Swapping residues in a minibinder against Endophilin-A

The target is Endophilin-A: MAFAGLKKQINKCNQYMTEKMGGAEGTKLDVDFVDMERKTDVTYELVEELQLKTKEYLQPNPTARAKMAAVKGISKLSGQAKASTYPQPEGTLGECMVLYGKKLGDDSYFGQALFEMGEAMKQMADVKYSLDDNTKQNFLEPLHHLQTKDLKEVMHHRKKLQGRRLDFDCKRRKQAKDSHSKTTSEFVHLSF

The starting binder is: SIAEFLRAVIEFNDSEIAELEEEGEEAGDGEDPLIAKIRRIEIRLLQIINNFLRTLLDYVEAVE

The two are predicted to dock like this:
């Protein structure tokens, strides 16, 4: 929703600038402002997309992501600040391999190999849990903060400046048009 | 390798942060507050990206 409102404002500005085609009368300030607007728009889109794509990277399964959100909501309601993370499949597989390696007995070479493979899978799961926790804490959380505070303030301030700039440009065009209209009227009178 | 690539990008981003910080110090009190804020956001974003790249580097090194 915020993107739609900002896009409409930018489209209005672009339409007025296109209609003022009587030559490039932009100043260095106008060029710097347009470049600042473009960079700010790209930065906002980047920060939003990074959050979305990173959440998908950490858990590609949309059903699992929905379950994580539901579990997180339940933990908040119960007053338990548990970190809600979906079990890593390497952990589940590793636990299975360790269990059946033990069931086959210590005298089974295959059972011993299965047990050791299961322990390695559980270690892989621990690495992936660490990746998940660190990415959430050190990347997603700071990005969310940057988006909801710093970028929001910049977008709000820019919206005010854009509106004031359009008002000034419209007033300048009206003054120039009124002067040319008066001159044209005098010319027509002289041409009779 | 992936680890070498990640380390190179982290170092490049750190040098970009240093350049932006130097620009902010050289600009002084006469700079437009909006421009200064945008520079600070760029620095923060590069820092956040490097947090993620270091997390990926740790992961890649742990699975090798």
């Amino acid at each position: 929703m915020a993107f739609a409102g900002l896009k409409k404002q930018i489209n209005k500005c672009n339409q007025y600038m296109t209609e003022k085609m009587g030559g490039a009368e932009g100043t260095k300030l106008d060029v710097d402002f347009v470049d600042m607007e473009r960079k700010t728009d790209v930065t906002y889109e980047l920060v939003e997309e990074l959050q979305l794509k990173t959440k998908e990277y950490l858990q590609p399964n949309p059903t699992a992501r929905a379950k994580m959100a539901a579990v997180k909501g339940i933990s908040k309601l119960s007053g338990q600040a548990k970190a809600s993370t979906y079990p890593q499949p390497e952990g589940t597989l590793g636990e299975c391999m360790v269990l059946y390696g033990k069931k086959l007995g210590d005298d089974s070479y295959f059972g011993q190999a299965l047990f050791e493979m299961g322990e390695a899978m559980k270690q892989m799961a621990d690495v992936k849990y660490s990746l998940d926790d660190n990415t959430k804490q050190n990347f997603l959380e700071p990005l969310h903060h940057l988006q909801t505070k710093d970028l929001k303030e910049v977008m709000h301030h820019r919206k005010k400046l854009q509106g004031r700039r359009l008002d000034f440009d419209c007033k300048r065009r009206k003054q120039a048009k009124d002067s040319h209209s008066k001159t044209t009227s005098e010319f027509v009178h002289l041409s009779f | 390798s992936i680890a070498e690539f990640l380390r190179a990008v982290i170092e490049f981003n750190d040098s970009e942060i240093a350049e932006l910080e130097e620009e902010g110090e050289e600009a002084g009190d006469g700079e437009d507050p909006l421009i200064a804020k945008i520079r600070r956001i760029e620095i923060r974003l590069l820092q956040i990206i490097n947090n993620f790249l270091r997390t990926l580097l740790d992961y890649v090194e742990a699975v090798e």

All structures and outcomes here are computed predictions, and none has been tested by experiment.

1. Is the interaction with the target likely to be reinforced by swapping the binder's isoleucine 49 to threonine? No, it is predicted to stay about the same. Ile49 only grazes the target's Phe139, and threonine makes no lasting contact, so there seems to be little to gain or lose. The starting design remains the baseline, the best design so far and the one on which the next variant is built.

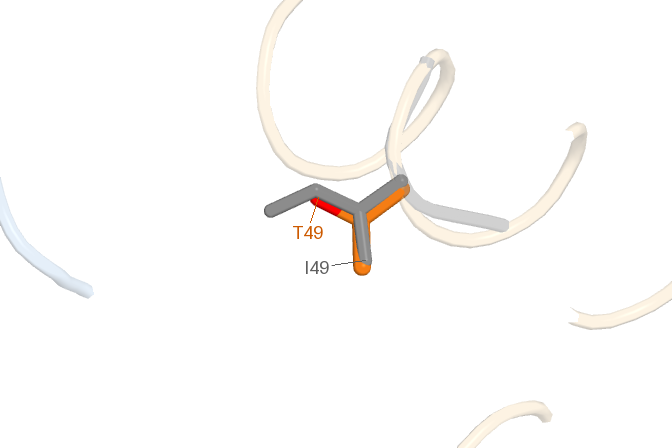
Isoleucine 49 to threonine, with the old side chain in gray and the new in orange; target residues, blue in the close-ups, are too distant to appear here. These views use one predicted model apiece and draw its polar contacts as dashes; the description keeps to bonds found in a majority of the models.

2. With isoleucine 38 to glutamine and isoleucine 41 to tyrosine, how does the binder compare with the baseline? It is predicted to bind worse. In the baseline, Ile38 rests on the target's Met36, and Ile41 lies against the target's Leu146, Asp150, Leu151 and Val154. The variant cannot be placed reliably on the target. Tyrosine may be too bulky or glutamine too polar, and both swaps are dropped.

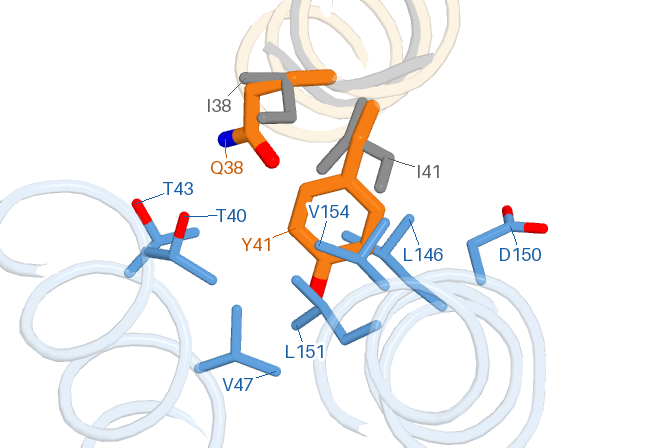
Isoleucine 38 to glutamine and isoleucine 41 to tyrosine, with target residues including Leu146, Asp150, Leu151 and Val154.

3. How does binding shift, if at all, with leucine 34 to valine and isoleucine 48 to phenylalanine? Predicted binding shifts downward, so the baseline stands. Leu34 touches the target's Val154 and His157, while Ile48 sits in a hydrophobic patch formed by the target's Phe139, Pro142 and Leu143. The new contacts are uncertain, but the shorter valine may fall short of its partners, or the rigid ring may crowd that patch.

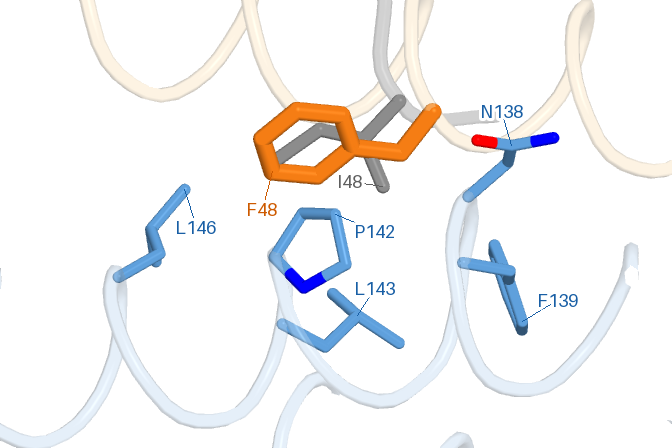
Isoleucine 48 to phenylalanine, beside the target's Asn138, Phe139, Pro142, Leu143 and Leu146.

4. Weaker or stronger: the binder with isoleucine 41 to threonine and phenylalanine 52 to glycine? Stronger, by prediction, and both swaps enter the baseline. Thr41 still touches the target's Leu146, Asp150 and Leu151 but no longer reaches Val154. Phe52 lay on the target's Thr135 and Phe139, whereas glycine only brushes Phe139, and the binder's Arg44 also leaves the target's Leu146. These losses do not explain the gain. A small polar side chain may be a better neighbor for Asp150, though neither swap can be credited alone.

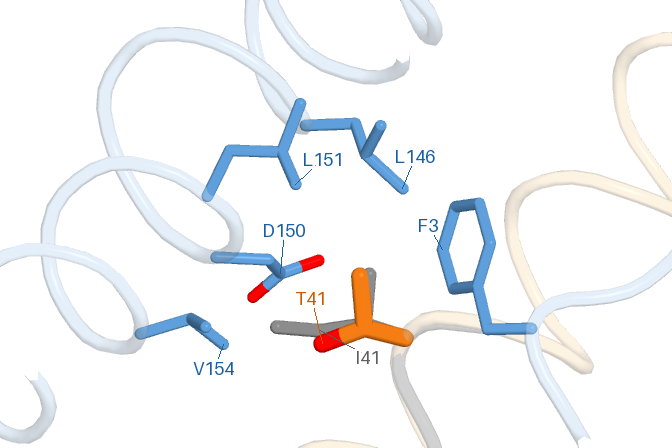
Isoleucine 41 to threonine, among the target's Phe3, Leu146, Asp150, Leu151 and Val154.

5. Are glutamate 16 to tryptophan and leucine 45 to arginine likely to reinforce the interaction? No, they are predicted to undermine it severely, and neither is kept. Glu16, on the binder's first helix, has no stable target contact in the baseline. Leu45, on the second, nestles against the target's Phe3 and Leu146. No dependable complex emerges for the variant. A charge among those nonpolar residues is a plausible cause, although the tryptophan may contribute.

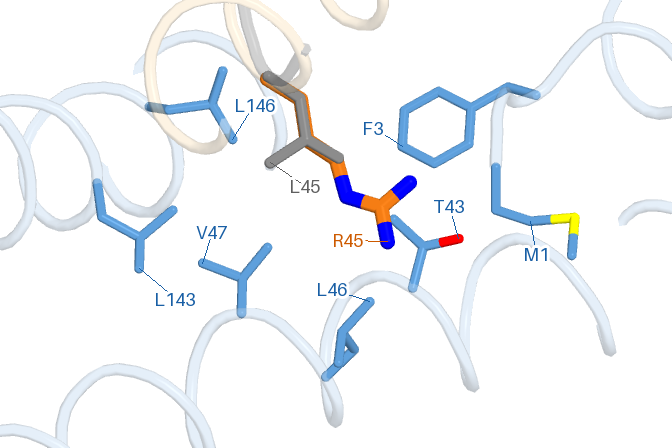
Leucine 45 to arginine, with target residues including Met1, Phe3, Leu143 and Leu146.

6. Following isoleucine 48 to methionine, how does the binder compare with the baseline? Its computed binding is far worse, so isoleucine stays. Ile48 fits against the target's Phe139, Pro142, Leu143 and Leu146, and with methionine the binder's position becomes uncertain. Both side chains are hydrophobic, which suggests that this patch needs isoleucine's compact, branched shape as well as its oiliness.

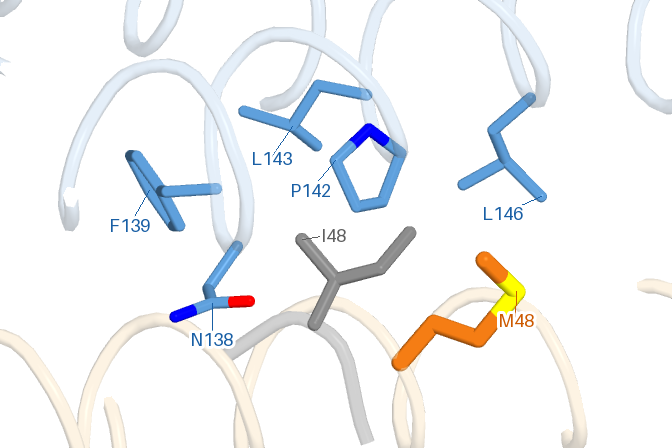
Isoleucine 48 to methionine, facing the target's Phe139, Pro142, Leu143 and Leu146.

7. Which way does binding move, if at all, with threonine 41 to histidine and leucine 45 to alanine? It moves sharply downward in the prediction, and the baseline is unchanged. Thr41 meets the target's Leu146, Asp150 and Leu151, and Leu45 covers the target's Phe3 and Leu146. The variant has no trustworthy bound structure. Histidine may crowd its site, alanine may leave a hydrophobic gap, or both.

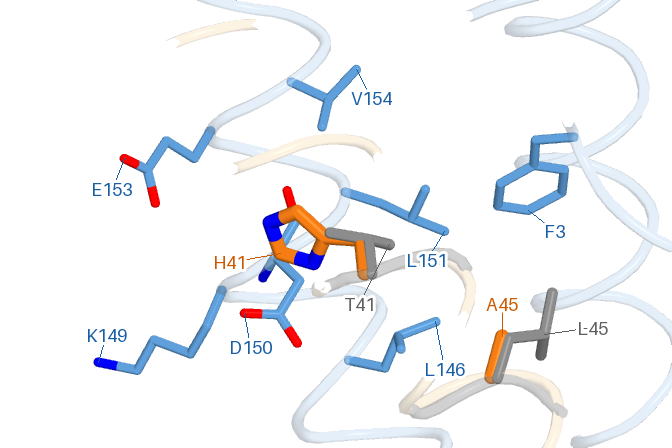
Threonine 41 to histidine and leucine 45 to alanine, with target residues including Phe3, Leu146, Asp150 and Leu151.

8. Weaker or stronger: the binder with tyrosine 59 to tryptophan? Much weaker, as modelled, so the swap is discarded. Tyr59 lies on the target's Val127 and Leu131, and where tryptophan would sit is unresolved. Aromatic character alone appears insufficient, perhaps because the larger double ring cannot settle onto the same surface.

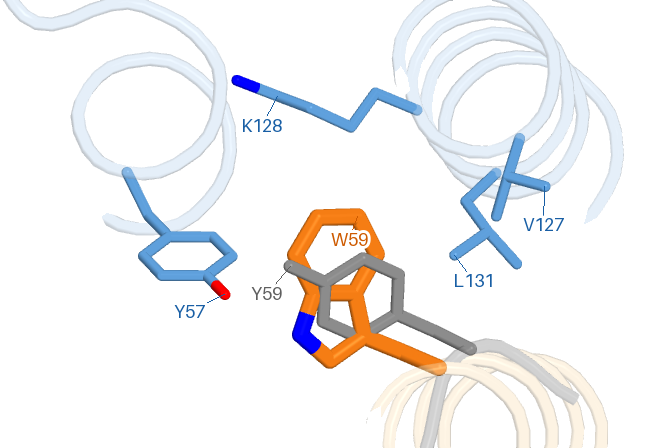
Tyrosine 59 to tryptophan, near the target's Tyr57, Val127, Lys128 and Leu131.

9. Is the interaction likely to be reinforced by threonine 55 to valine and valine 63 to methionine? No, it is expected to stay much as it is. Val55 keeps threonine's contact with the target's Asn134 and adds Thr135, while position 63 trades the target's Met124 for Val127. The rearranged contacts bring no evident net benefit, and the baseline keeps Thr55 and Val63.

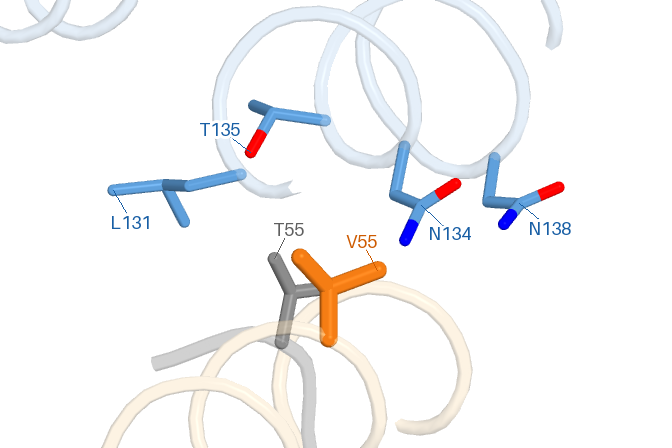
Threonine 55 to valine, beside the target's Leu131, Asn134, Thr135 and Asn138.

10. After lysine 37 to arginine and arginine 44 to alanine, how does the binder measure up to the baseline? It is predicted to bind worse. Lys37 forms salt bridges with the target's Asp150 and Glu153, and Arg44 also pairs with Asp150. Arg37 instead leans on the target's Glu153 and Val154 and hydrogen bonds to His157, while Ala44 scarcely reaches the target's Leu146. The binder's Leu46 picks up the target's Met1, but the lost charge pairs probably outweigh the new contacts. Neither swap is kept.

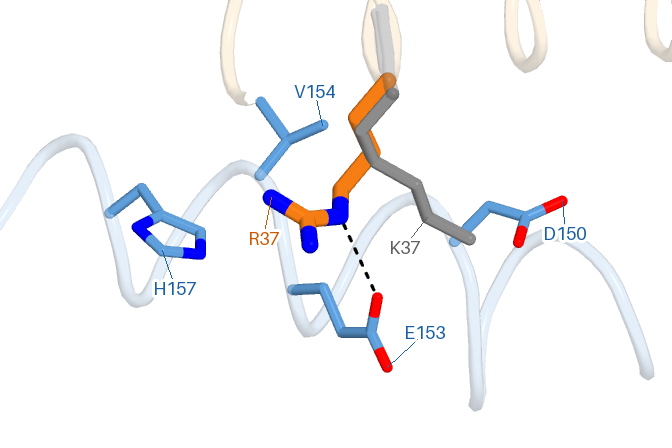
Lysine 37 to arginine, with the target's Asp150, Glu153, Val154 and His157.

11. How does binding shift, if at all, with arginine 44 to alanine and isoleucine 48 to threonine? Predicted binding falls steeply, leaving the baseline in place. Alanine cannot make Arg44's salt bridge to the target's Asp150, and threonine offers less nonpolar surface to the target's Phe139, Pro142, Leu143 and Leu146. Either loss could matter, and there is no reliable model of the complex to show what takes their place.

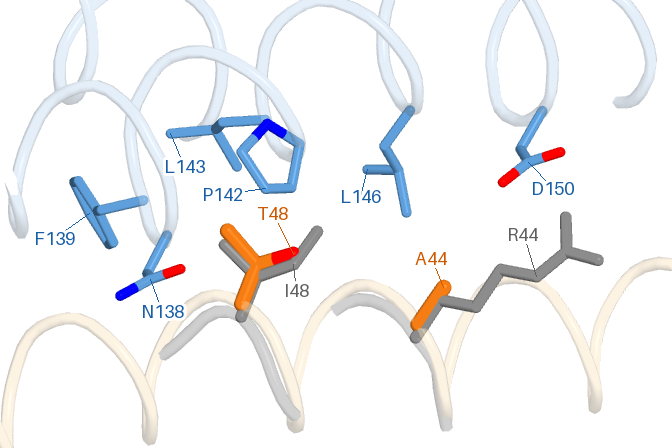
Arginine 44 to alanine and isoleucine 48 to threonine, with target residues including Phe139, Pro142, Leu143, Leu146 and Asp150.

12. Weaker or stronger: the binder with isoleucine 38 to alanine? Weaker, according to the prediction, so Ile38 is retained. In this baseline it touches Leu6, Lys7 and Ile10 near the target's amino terminus, along with the target's Val154. The variant finds no clear placement, possibly because alanine's methyl group is too short to fill the space between those residues.

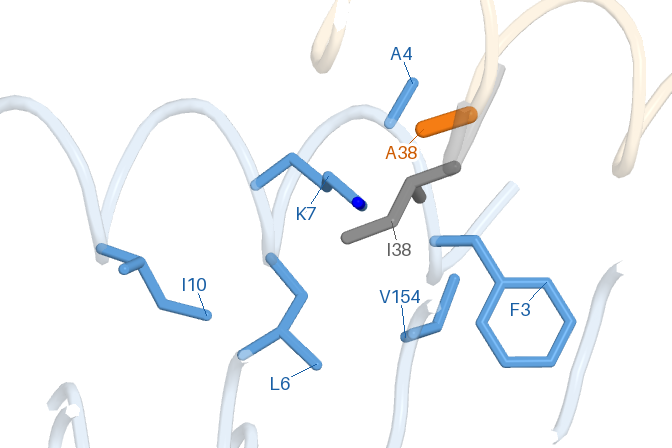
Isoleucine 38 to alanine, among the target's Phe3, Ala4, Leu6, Lys7, Ile10 and Val154.

13. Are glutamate 23 to tryptophan and isoleucine 48 to tyrosine likely to reinforce the interaction? No, they are predicted to undermine it greatly, and both are dropped. Glu23 makes a salt bridge with the target's Lys7 that tryptophan cannot replace. Tyrosine brings a large ring and a hydroxyl to Ile48's hydrophobic site around the target's Phe139 and Leu143. The variant's contacts are in doubt, but a poor fit at 48 would agree with the earlier swaps there.

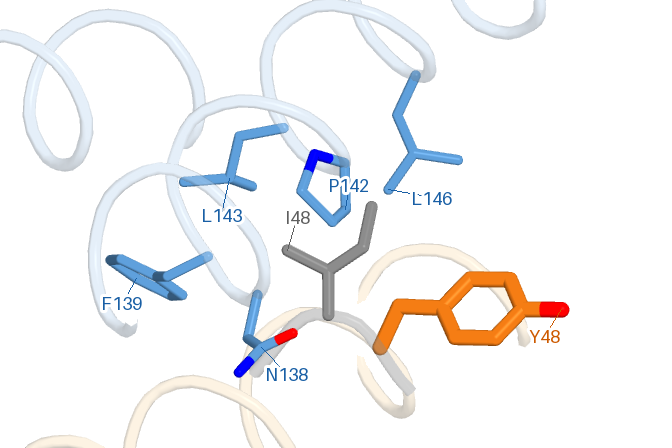
Isoleucine 48 to tyrosine, beside the target's Asn138, Phe139, Pro142, Leu143 and Leu146.

14. Following glutamate 11 to alanine and threonine 55 to alanine, how does the binder compare with the baseline? It is predicted to bind better, and both swaps are carried forward. Position 11 has no persistent target contact before or after, and Ala55 touches the target's Asn134 as threonine did, so the contacts leave the gain unexplained. Alanine favors helices and may steady the binder, but the share of each swap is unknown.

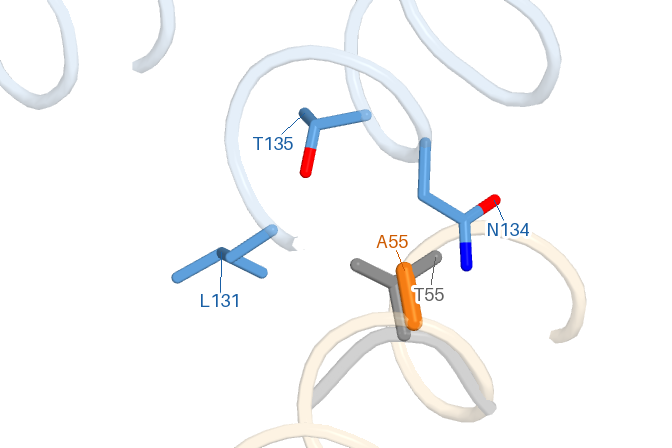
Threonine 55 to alanine, near the target's Leu131, Asn134 and Thr135.

15. Does binding shift when isoleucine 48 to methionine is made on this updated baseline? Yes, computed binding shifts far downward, and the swap is again set aside. Ile48 still sits against the target's Phe139, Pro142, Leu143 and Leu146, and methionine once more leaves the binder without a well-defined position. The alanines at 11 and 55 do not appear to relax this site's demand for a particular shape.

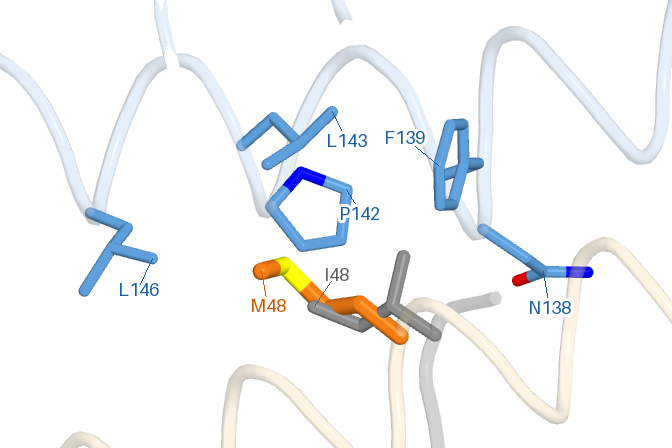
Isoleucine 48 to methionine, with the target's Asn138, Phe139, Pro142, Leu143 and Leu146.

16. Weaker or stronger: the binder with leucine 56 to glutamine? Much stronger in the prediction, and this variant becomes the baseline. Leu56 only skims the target's Leu131, whereas Gln56 rests against the target's Tyr57 and hydrogen bonds to it. That bond, which leucine's side chain cannot make, probably contributes to the gain. Contacts also change farther away: the binder's Ile35 gains the target's Ile10, Ile38 gains the target's Phe3 and Leu6 while leaving Val154, and Thr41 leaves the target's Leu146.

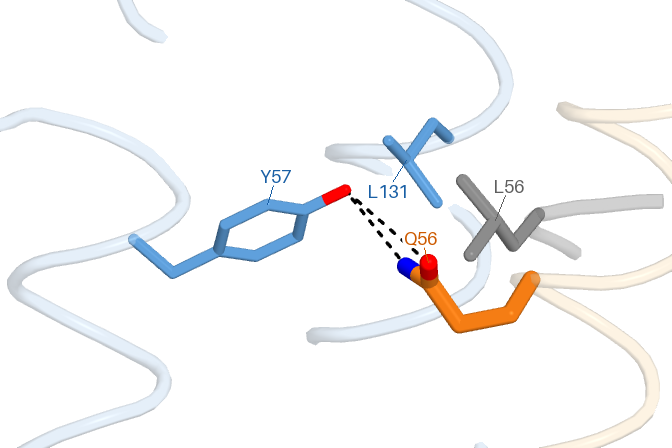
Leucine 56 to glutamine, with the target's Tyr57 and Leu131.

17. Is the interaction likely to be reinforced by threonine 41 to valine? No, it is predicted to weaken, so threonine stays. Thr41 now touches only Asp150 on the target. Valine keeps that contact and adds the target's Phe3, Leu146 and Leu151, and the binder's Ile38 regains the target's Val154, yet the extra packing does not help. Valine is about threonine's size but has a methyl in place of the hydroxyl, which suggests that a polar group is preferred beside Asp150.

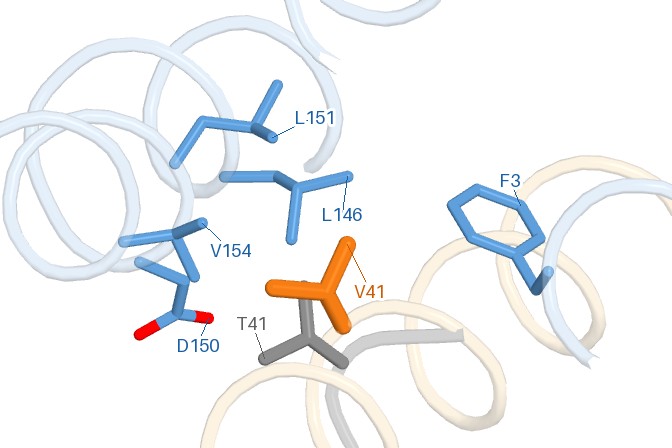
Threonine 41 to valine, among the target's Phe3, Leu146, Asp150, Leu151 and Val154.

18. With isoleucine 38 to valine and alanine 55 to arginine, how does the binder compare with the baseline? It is expected to bind far worse, and neither swap is adopted. Ile38 lies against the target's Phe3, Leu6 and Lys7, and Ala55 against the target's Asn134. How the variant would dock is unclear. Valine may give up useful reach, as alanine seemed to at 38, or arginine may be too large for a spot that has held only small residues.

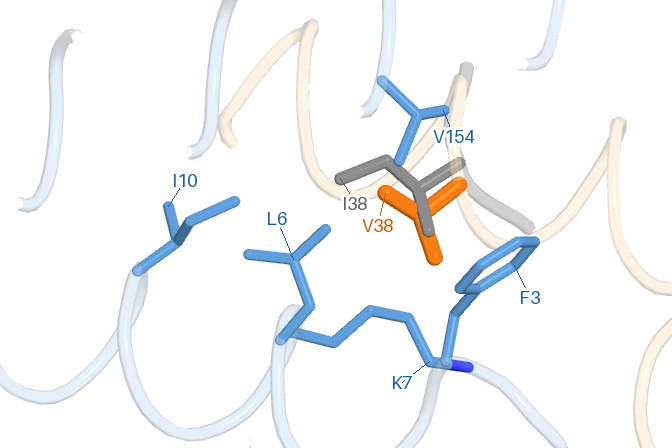
Isoleucine 38 to valine, beside the target's Phe3, Leu6, Lys7, Ile10 and Val154.

The best design overall is variant 16: SIAEFLRAVIAFNDSEIAELEEEGEEAGDGEDPLIAKIRRTEIRLLQIINNGLRAQLDYVEAVE

It carries glutamate 11 to alanine, isoleucine 41 to threonine, phenylalanine 52 to glycine, threonine 55 to alanine and leucine 56 to glutamine. It is predicted to bind far better than the starting design, and its interface is modelled with confidence.

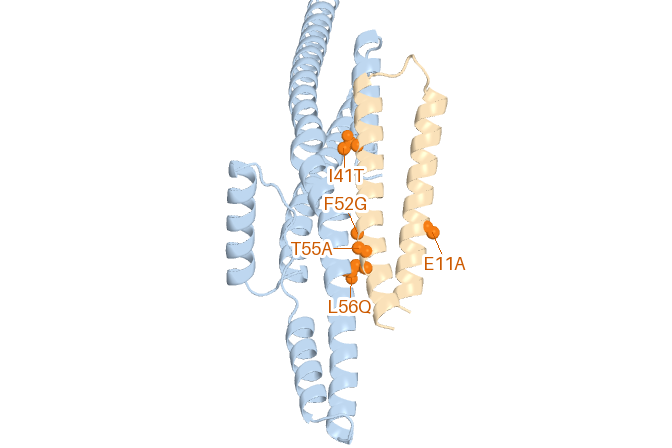
The whole final complex, with the target in pale blue, the binder in pale orange and the side chains that differ from the start as orange spheres.

Against this target, the predictions favor a binder whose second helix carries most of the interface, with hydrophobic side chains of well-matched shape. The clearest case is Ile48, on the target's Phe139, Pro142, Leu143 and Leu146. It is joined by Ile38 on the target's Phe3, Leu6 and Lys7, by Tyr59 on the target's Val127 and Leu131, and probably by Leu45 on the target's Leu146.

They also favor polar groups where the target offers a partner: glutamine at 56 for the target's Tyr57, and a small polar threonine at 41 beside the target's Asp150. The binder's Lys37, Arg44 and Glu23 form salt bridges with the target's Glu153, Asp150 and Lys7, respectively, and these look worth keeping, as do small residues at 52 and 55, though that evidence comes from paired swaps. The changes to avoid are reshaping Ile48, shortening Ile38, enlarging Tyr59 and making position 41 nonpolar. Less certainly, the predictions also count against bulk at 41 or 55 and a charged or very short side chain at 45.